A site built from β-strands and their flanking loops poses a chemical problem: a binder has to cover exposed leucine, valine and tryptophan side chains while accommodating the threonines, glutamine and backbone groups among them. Here the target is a Spore coat protein U domain-containing protein from Aeromonas, possibly a single domain of it, and its partner is a 92-residue minibinder. Every structure and binding outcome below is computed, not measured.

Target: MQILLLGAGPHHDIAVSGNLITIGGLTVDCQAEQRQEQTTISLYQTGAGISTSGPGAFVATVVIPPQQWPAASEQSNEDKPVALEPLPLNPDTVTLTLWPK

Starting binder: SLSFRERLRLKVEEIAEEYAEGAGFEEEDRELLREALTTMIMTYAATNVPEDEEIPDEEEIEALAREFAEKLAREIIEGFRGYVEYLRAAQQ

Computed backbone of the complex, before any changes:
Amino acid sequence: MQILLLGAGPHHDIAVSGNLITIGGLTVDCQAEQRQEQTTISLYQTGAGISTSGPGAFVATVVIPPQQWPAASEQSNEDKPVALEPLPLNPDTVTLTLWPK
Amino acid sequence: SLSFRERLRLKVEEIAEEYAEGAGFEEEDRELLREALTTMIMTYAATNVPEDEEIPDEEEIEALAREFAEKLAREIIEGFRGYVEYLRAAQQ
């Protein structure tokens, strides 16, 4: 996973395990959040803790690339692709940007 | 010579400075906003710009940079404003 740090810090503590990002007890499953188009998930520090919705200070932004398909873009049958599931998300293609506290 | 992404990043940095100056923040906050705009726009661009060395001319690079900035800058600036406001509320 590519981790980018905005500003001088300090930054929030994070735990990364494969496609799972945990910050402040909130876990983002990047595989589960992946869509056909690039997806951005923003995490905020609110009065009640870290949330996927504002208002609050940005904690982190997670950018998840579009779903990738096995070289099946030309292999599909007329009404469905040969690969019914996208390729597993490679965590190295996910970018996690951390905002300073 | 510079790659397509490197040329795009330079143009995005210039445009990010324009947006940050126009957003009405203090100089100290503007530096972080410029960094956030550049980083987040280029992160989006990474999936929309070829990795190959096929480089469009400078007019196409600028047009592309402005397109990405137009798409993203408002949301980034609004989020940044929330960030600054939240931090200031925590100090009071």
């Amino acid at each position: 996973m590519q981790i980018l740090l905005l500003g001088a810090g300090p930054h929030h503590d994070i735990a990364v395990s494969g496609n799972l990002i945990t910050i402040g007890g909130l876990t983002v499953d990047c595989q589960a959040e992946q869509r056909q188009e690039q997806t951005t998930i923003s995490l905020y520090q609110t009065g009640a803790g870290i949330s996927t919705s504002g208002p609050g200070a940005f904690v982190a932004t997670v950018v998840i690339p579009p779903q990738q398909w096995p070289a099946a873009s030309e292999q599909s049958n007329e009404d469905k692709p040969v690969a019914l599931e996208p390729l597993p998300l490679n965590p190295d293609t996910v970018t996690l940007t951390l905002w300073p506290k | 010579s510079l790659s397509f992404r490197e040329r795009l990043r330079l143009k995005v940095e210039e445009i990010a400075e324009e947006y940050a100056e126009g957003a009405g923040f203090e100089e100290e906050d503007r530096e972080l906003l410029r960094e956030a705009l550049t980083t987040m726009i280029m992160t989006y661009a990474a999936t929309n710009v070829p990795e190959d060395e096929e480089i469009p001319d400078e007019e196409e690079i600028e047009a592309l940079a402005r397109e990405f900035a137009e798409k993203l800058a408002r949301e980034i600036i609004e989020g940044f404003r929330g960030y600054v406001e939240y931090l200031r509320a925590a100090q009071q």

The binder's helix 2 lays L32, E35, A36, T39 and M40 across the region around target L6 and W99, then continues through T43, Y44 and T47 toward target V63 and Q38. Helix 3 places F80, Y83 and Y86 around target W99 and A57. Each design is made from, and compared with, the best so far, called the incumbent.

## Design 1

Is the variant with M40F and T43V a poorer binder than the starting design?

Result: No, it is predicted to be a far better binder, and it becomes the incumbent. F40 keeps methionine's contacts with target T61 and W99 and also reaches L6 and T97. V43 sits against target V63 and T95 as threonine does, with a methyl replacing the hydroxyl. Nearby contacts shift too: binder Y83 trades packing against target P100 for F58, and Y86 gains P55. Fuller nonpolar packing probably explains the gain, but neither mutation can be credited alone.

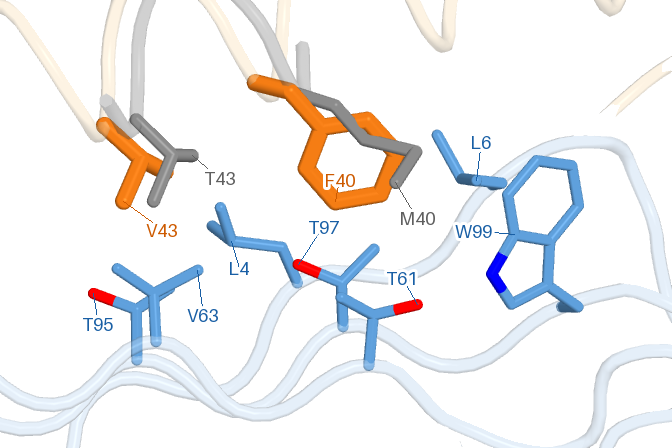
M40F and T43V, with old side chains gray, new ones orange, and target residues, including L6, V63 and W99, blue. Throughout, dashed lines are the polar contacts of just the one model drawn; the text counts only contacts that most of the models share.

## Design 2

What is the binding outcome of L32Y?

Result: A large predicted reduction. In the incumbent, L32 rests against target L6 and P100; with tyrosine, the binder has no reliable placement. The longer, hydroxyl-tipped ring may not fit where a branched aliphatic group does.

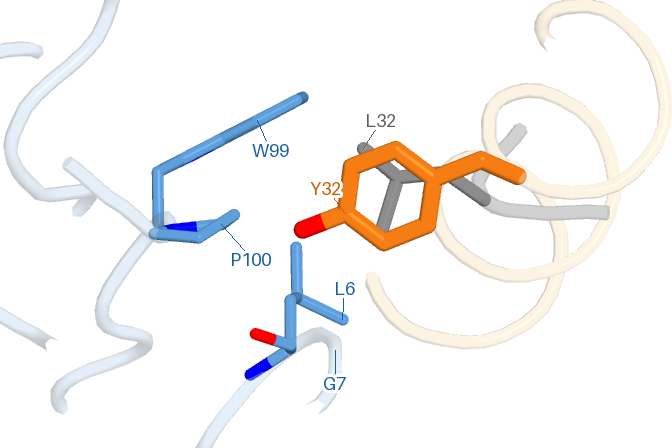
L32Y beside target L6, G7, W99 and P100.

## Design 3

Hypothetically, would V43K with Y86Q make binding worse or better?

Result: Far worse, by prediction. V43 normally meets target V63 and T95, and Y86 covers P55, G56 and A57, but the variant's position is uncertain. A charge against the strands, the loss of an aromatic face, or both could be responsible.

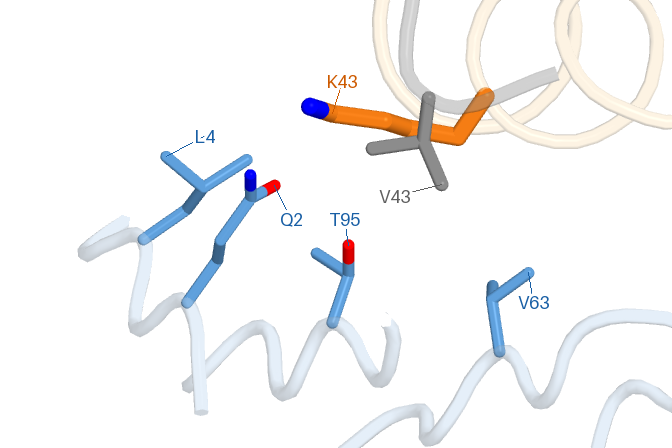
V43K with target Q2, L4, V63 and T95.

## Design 4

What would you expect if T47N and F80L were applied together?

Result: Expect weaker binding, likely. N47 preserves the hydrogen bond to target Q38 and adds contact with P65. However, L80 only grazes target W99, against which phenylalanine packs, and binder Y83 loses its contacts with F58 and W99. Loosened aromatic packing is a plausible cause, although the mutations are not separated.

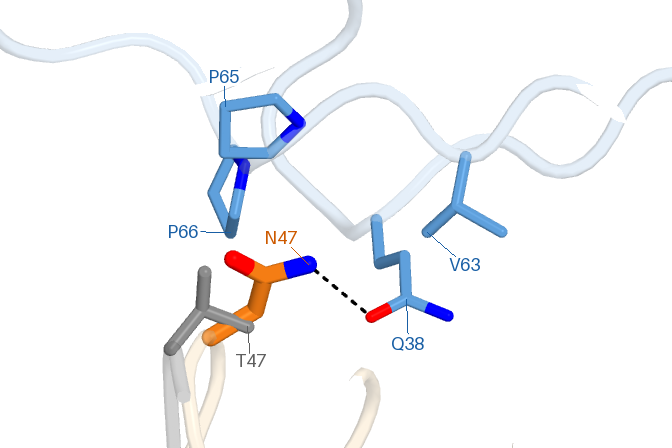
T47N near target Q38, V63, P65 and P66.

## Design 5

Is Y86R a neutral change as far as binding goes?

Result: No, it is predicted to be strongly detrimental. Tyrosine spans target P55, G56 and A57, whereas arginine retains only A57, and binder A36 also loses target L6. A flexible, charged chain seems a poor substitute for a flat ring along this loop.

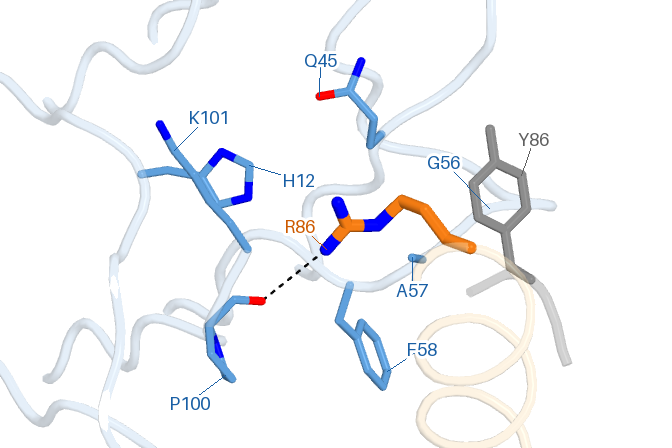
Y86R with target residues including G56, A57 and F58.

## Design 6

Is the E35R variant a poorer binder than the incumbent?

Result: Yes, it is modelled as a poorer binder. E35 lies against target L6 and hydrogen-bonds to the backbone of G7, while R35 scarcely reaches either. Glutamate's side chain can accept a hydrogen bond from a backbone amide and arginine's cannot, which may account for the loss.

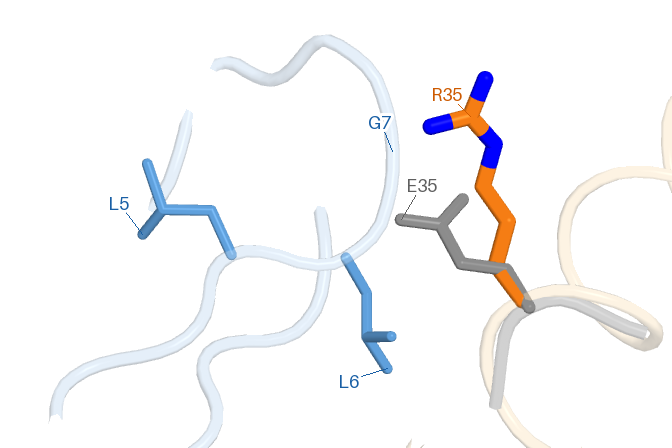
E35R beside target L5, L6 and G7.

## Design 7

What does L32R do to binding?

Result: The prediction is a large reduction. Leucine's fit against target L6 and P100 gives way to a complex with no dependable arrangement. Those nonpolar neighbours presumably offer little compensation for drawing a charged group out of water.

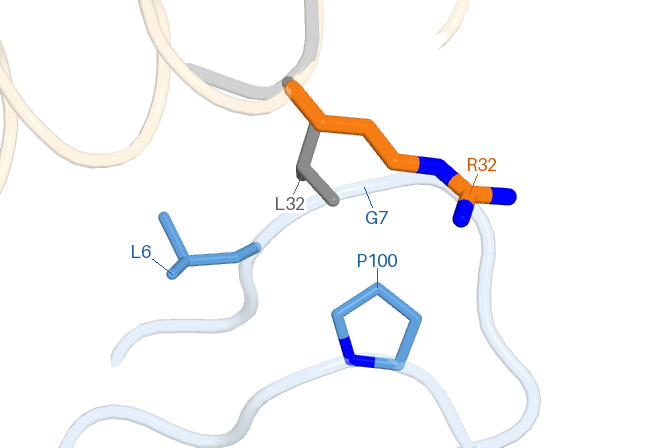
L32R laid onto the earlier design's pose, near target L6, G7 and P100.

## Design 8

Would Y83F make this binder worse or better at binding the target?

Result: Better, as computed, and Y83F joins the incumbent. Removing the hydroxyl gives up a hydrogen bond to the backbone of target P100, but the ring now packs against that proline while keeping A57, F58 and W99. Nonpolar contact appears to be worth more here, perhaps because the hydrogen bond does not repay the cost of stripping water from the hydroxyl.

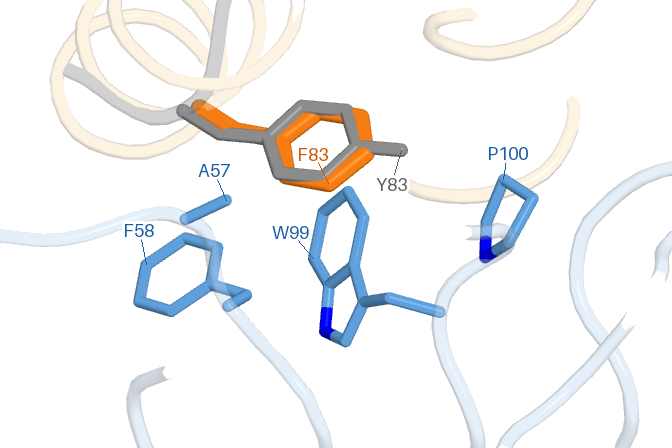
Y83F among target A57, F58, W99 and P100.

## Design 9

What would you expect from combining E35I and F40N?

Result: Expect much weaker binding. The variant cannot be placed with confidence. Isoleucine cannot reproduce glutamate's hydrogen bond to target G7, and asparagine puts a small amide where a ring meets L6, T61, T97 and W99. Either loss could matter.

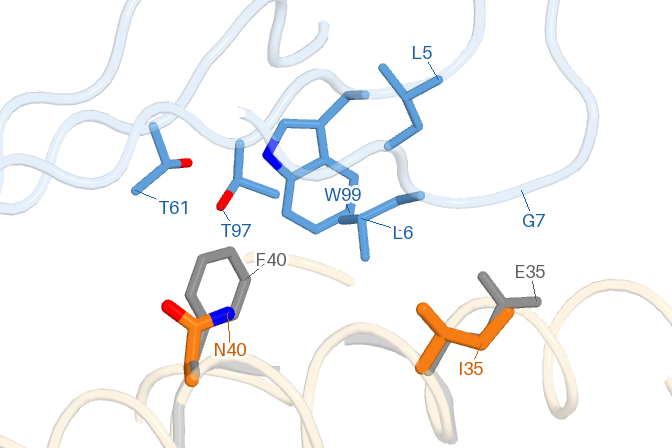
F40N and E35I laid onto the earlier pose, with target residues including L6, G7, T61 and W99.

## Design 10

Is Y86L neutral for binding?

Result: No, it is computed to be highly detrimental, and no convincing complex emerges. Leucine is nonpolar but lacks the broad face that tyrosine presents to target P55, G56 and A57. Together with Y86R, this suggests that shape matters and hydrophobicity alone is insufficient.

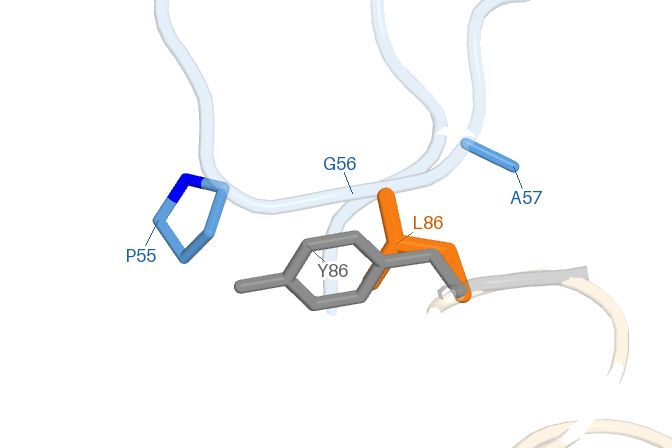
Y86L overlaid on the earlier pose beside target P55, G56 and A57.

## Design 11

Is the variant with L32Y and V43N a poorer binder than the incumbent?

Result: Yes, a far poorer one in the prediction, with no settled position. Tyrosine again replaces the leucine against target L6 and P100, while asparagine brings a polar group to valine's place by V63 and T95. Since L32Y alone is damaging in design 2, this says little about V43N.

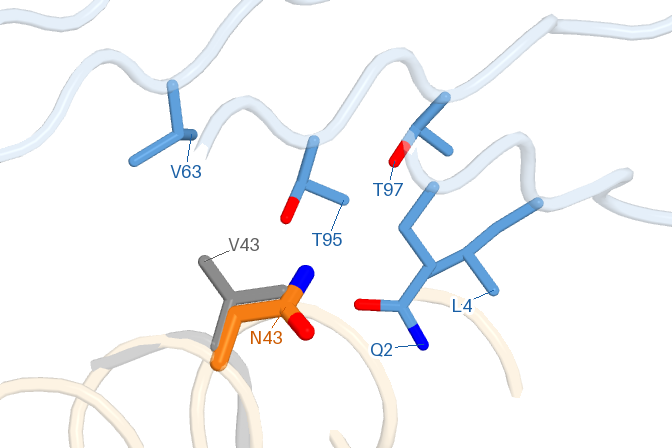
V43N overlaid on the earlier pose, with target residues including L4, V63 and T95.

## Design 12

What is the outcome for binding of T47I?

Result: A predicted improvement, which is carried into the incumbent. Threonine hydrogen-bonds to target Q38; isoleucine instead packs against both Q38 and P65, and the neighbouring binder residue N48 now hydrogen-bonds to Q38. The likely benefit is extra nonpolar contact while the glutamine still has a polar partner.

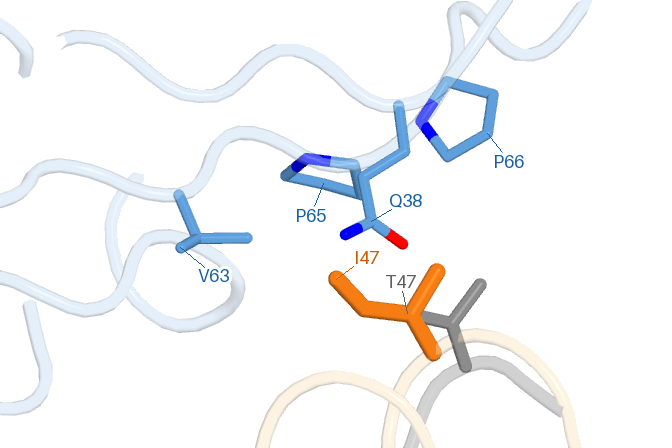
T47I near target Q38, V63, P65 and P66.

## Design 13

Hypothetically, would I47V with Y86L make binding worse or better?

Result: Far worse, as modelled, and the binding arrangement is unresolved. Valine shortens the side chain that reaches target Q38 and P65, and leucine removes the ring along P55, G56 and A57. Y86L suffices for a large loss in design 10, so the effect of I47V remains unknown.

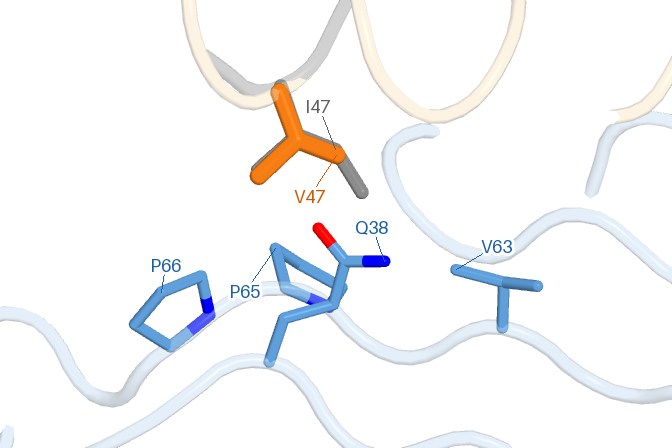
I47V laid onto the earlier pose near target Q38, V63, P65 and P66.

## Design 14

What would you expect if L32A were applied to the incumbent?

Result: Expect far weaker binding, with no trustworthy placement on the target. Alanine is probably too short to bridge target L6 and P100 as leucine does. With tyrosine and arginine also disfavoured, the position appears to select for both size and nonpolar character.

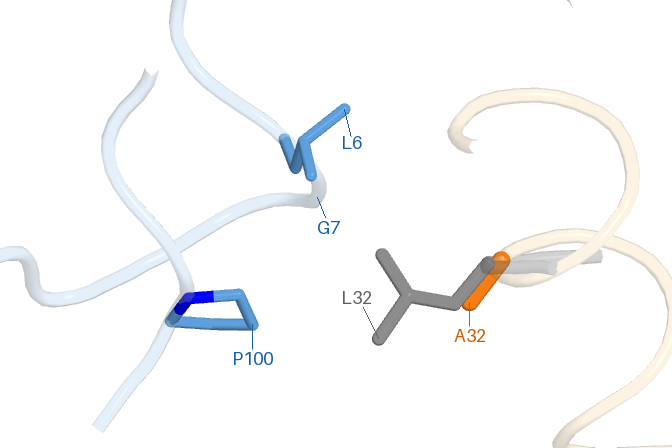
L32A overlaid on the earlier pose beside target L6, G7 and P100.

## Design 15

Is E35W a neutral mutation for binding?

Result: No, it is predicted to be very detrimental, leaving the complex poorly defined. Tryptophan offers plenty of surface for target L6, but it is bulky and lacks glutamate's acceptor for the G7 backbone. As with arginine and isoleucine, losing that hydrogen bond may contribute.

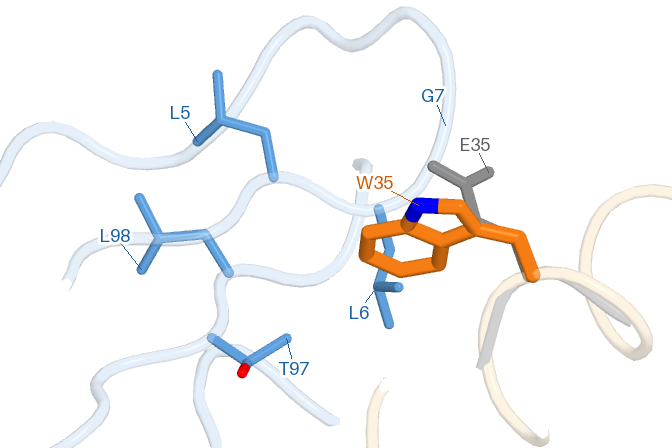
E35W laid onto the earlier pose, with target residues including L5, L6 and G7.

## Design 16

Is the F80V variant a poorer binder than the incumbent?

Result: Yes, it is expected to be far poorer. F80 leans on target W99, and the valine variant finds no clear seat. Valine probably cannot reach the indole, and its β-branching is less suited to a helix. The fading contact of L80 in design 4 also suggests that reach matters.

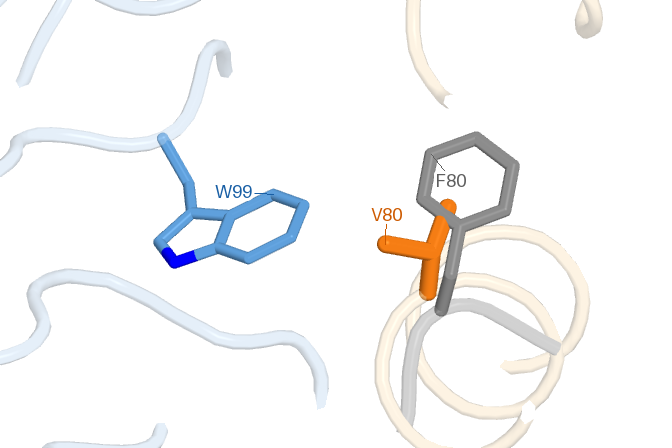
F80V overlaid on the earlier pose beside target W99.

## Design 17

What is the binding outcome of G79Y?

Result: A large computed reduction. G79, on helix 3, only brushes target F58, and the tyrosine variant has no reliable placement. So slight a contact does not explain the result, though there may simply be no room for a ring.

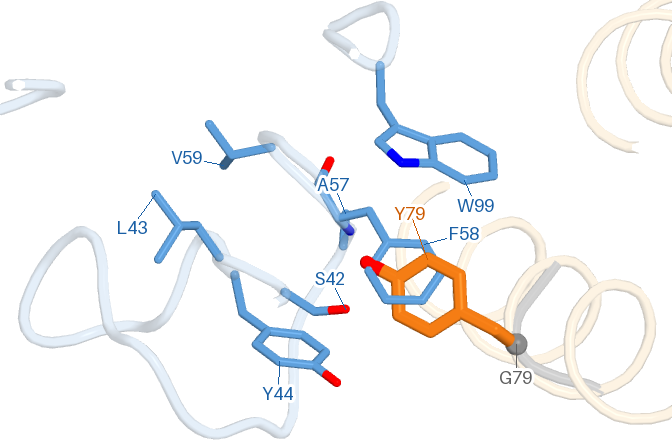
G79Y laid onto the earlier pose, with target residues including A57, F58, V59 and W99.

## What the target favours

The best overall is design 12, which carries M40F, T43V, T47I and Y83F. It is predicted to bind far better than the starting design, with a confidently modelled interface.

Final binder: SLSFRERLRLKVEEIAEEYAEGAGFEEEDRELLREALTTFIMVYAAINVPEDEEIPDEEEIEALAREFAEKLAREIIEGFRGFVEYLRAAQQ

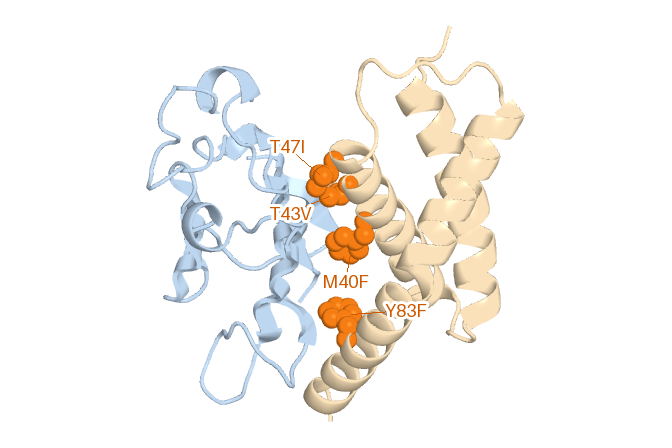
The final complex, with the target pale blue, the binder pale orange, and side chains that differ from the start as orange spheres.

The predictions favour a largely nonpolar surface with closely matched side chains. On binder helix 2, that means leucine at 32 against target L6 and P100, and isoleucine at 47 against Q38 and P65. Between them, phenylalanine at 40 spans target L6 to W99 and valine at 43 meets V63 and T95, choices supported only as a pair. On helix 3, the predictions favour rings: F80 and F83 around target W99, and Y86 along P55, G56 and A57. The favoured polar contacts run from binder E35 to the target G7 backbone and from binder N48 to target Q38.

The same predictions argue against shrinking, enlarging or charging L32, replacing the acceptor at 35, trading the rings at 80 and 86 for nonaromatic chains, and putting a bulky residue at 79. Polar residues at 40 and 43 also look risky, although that evidence comes only from combined mutations.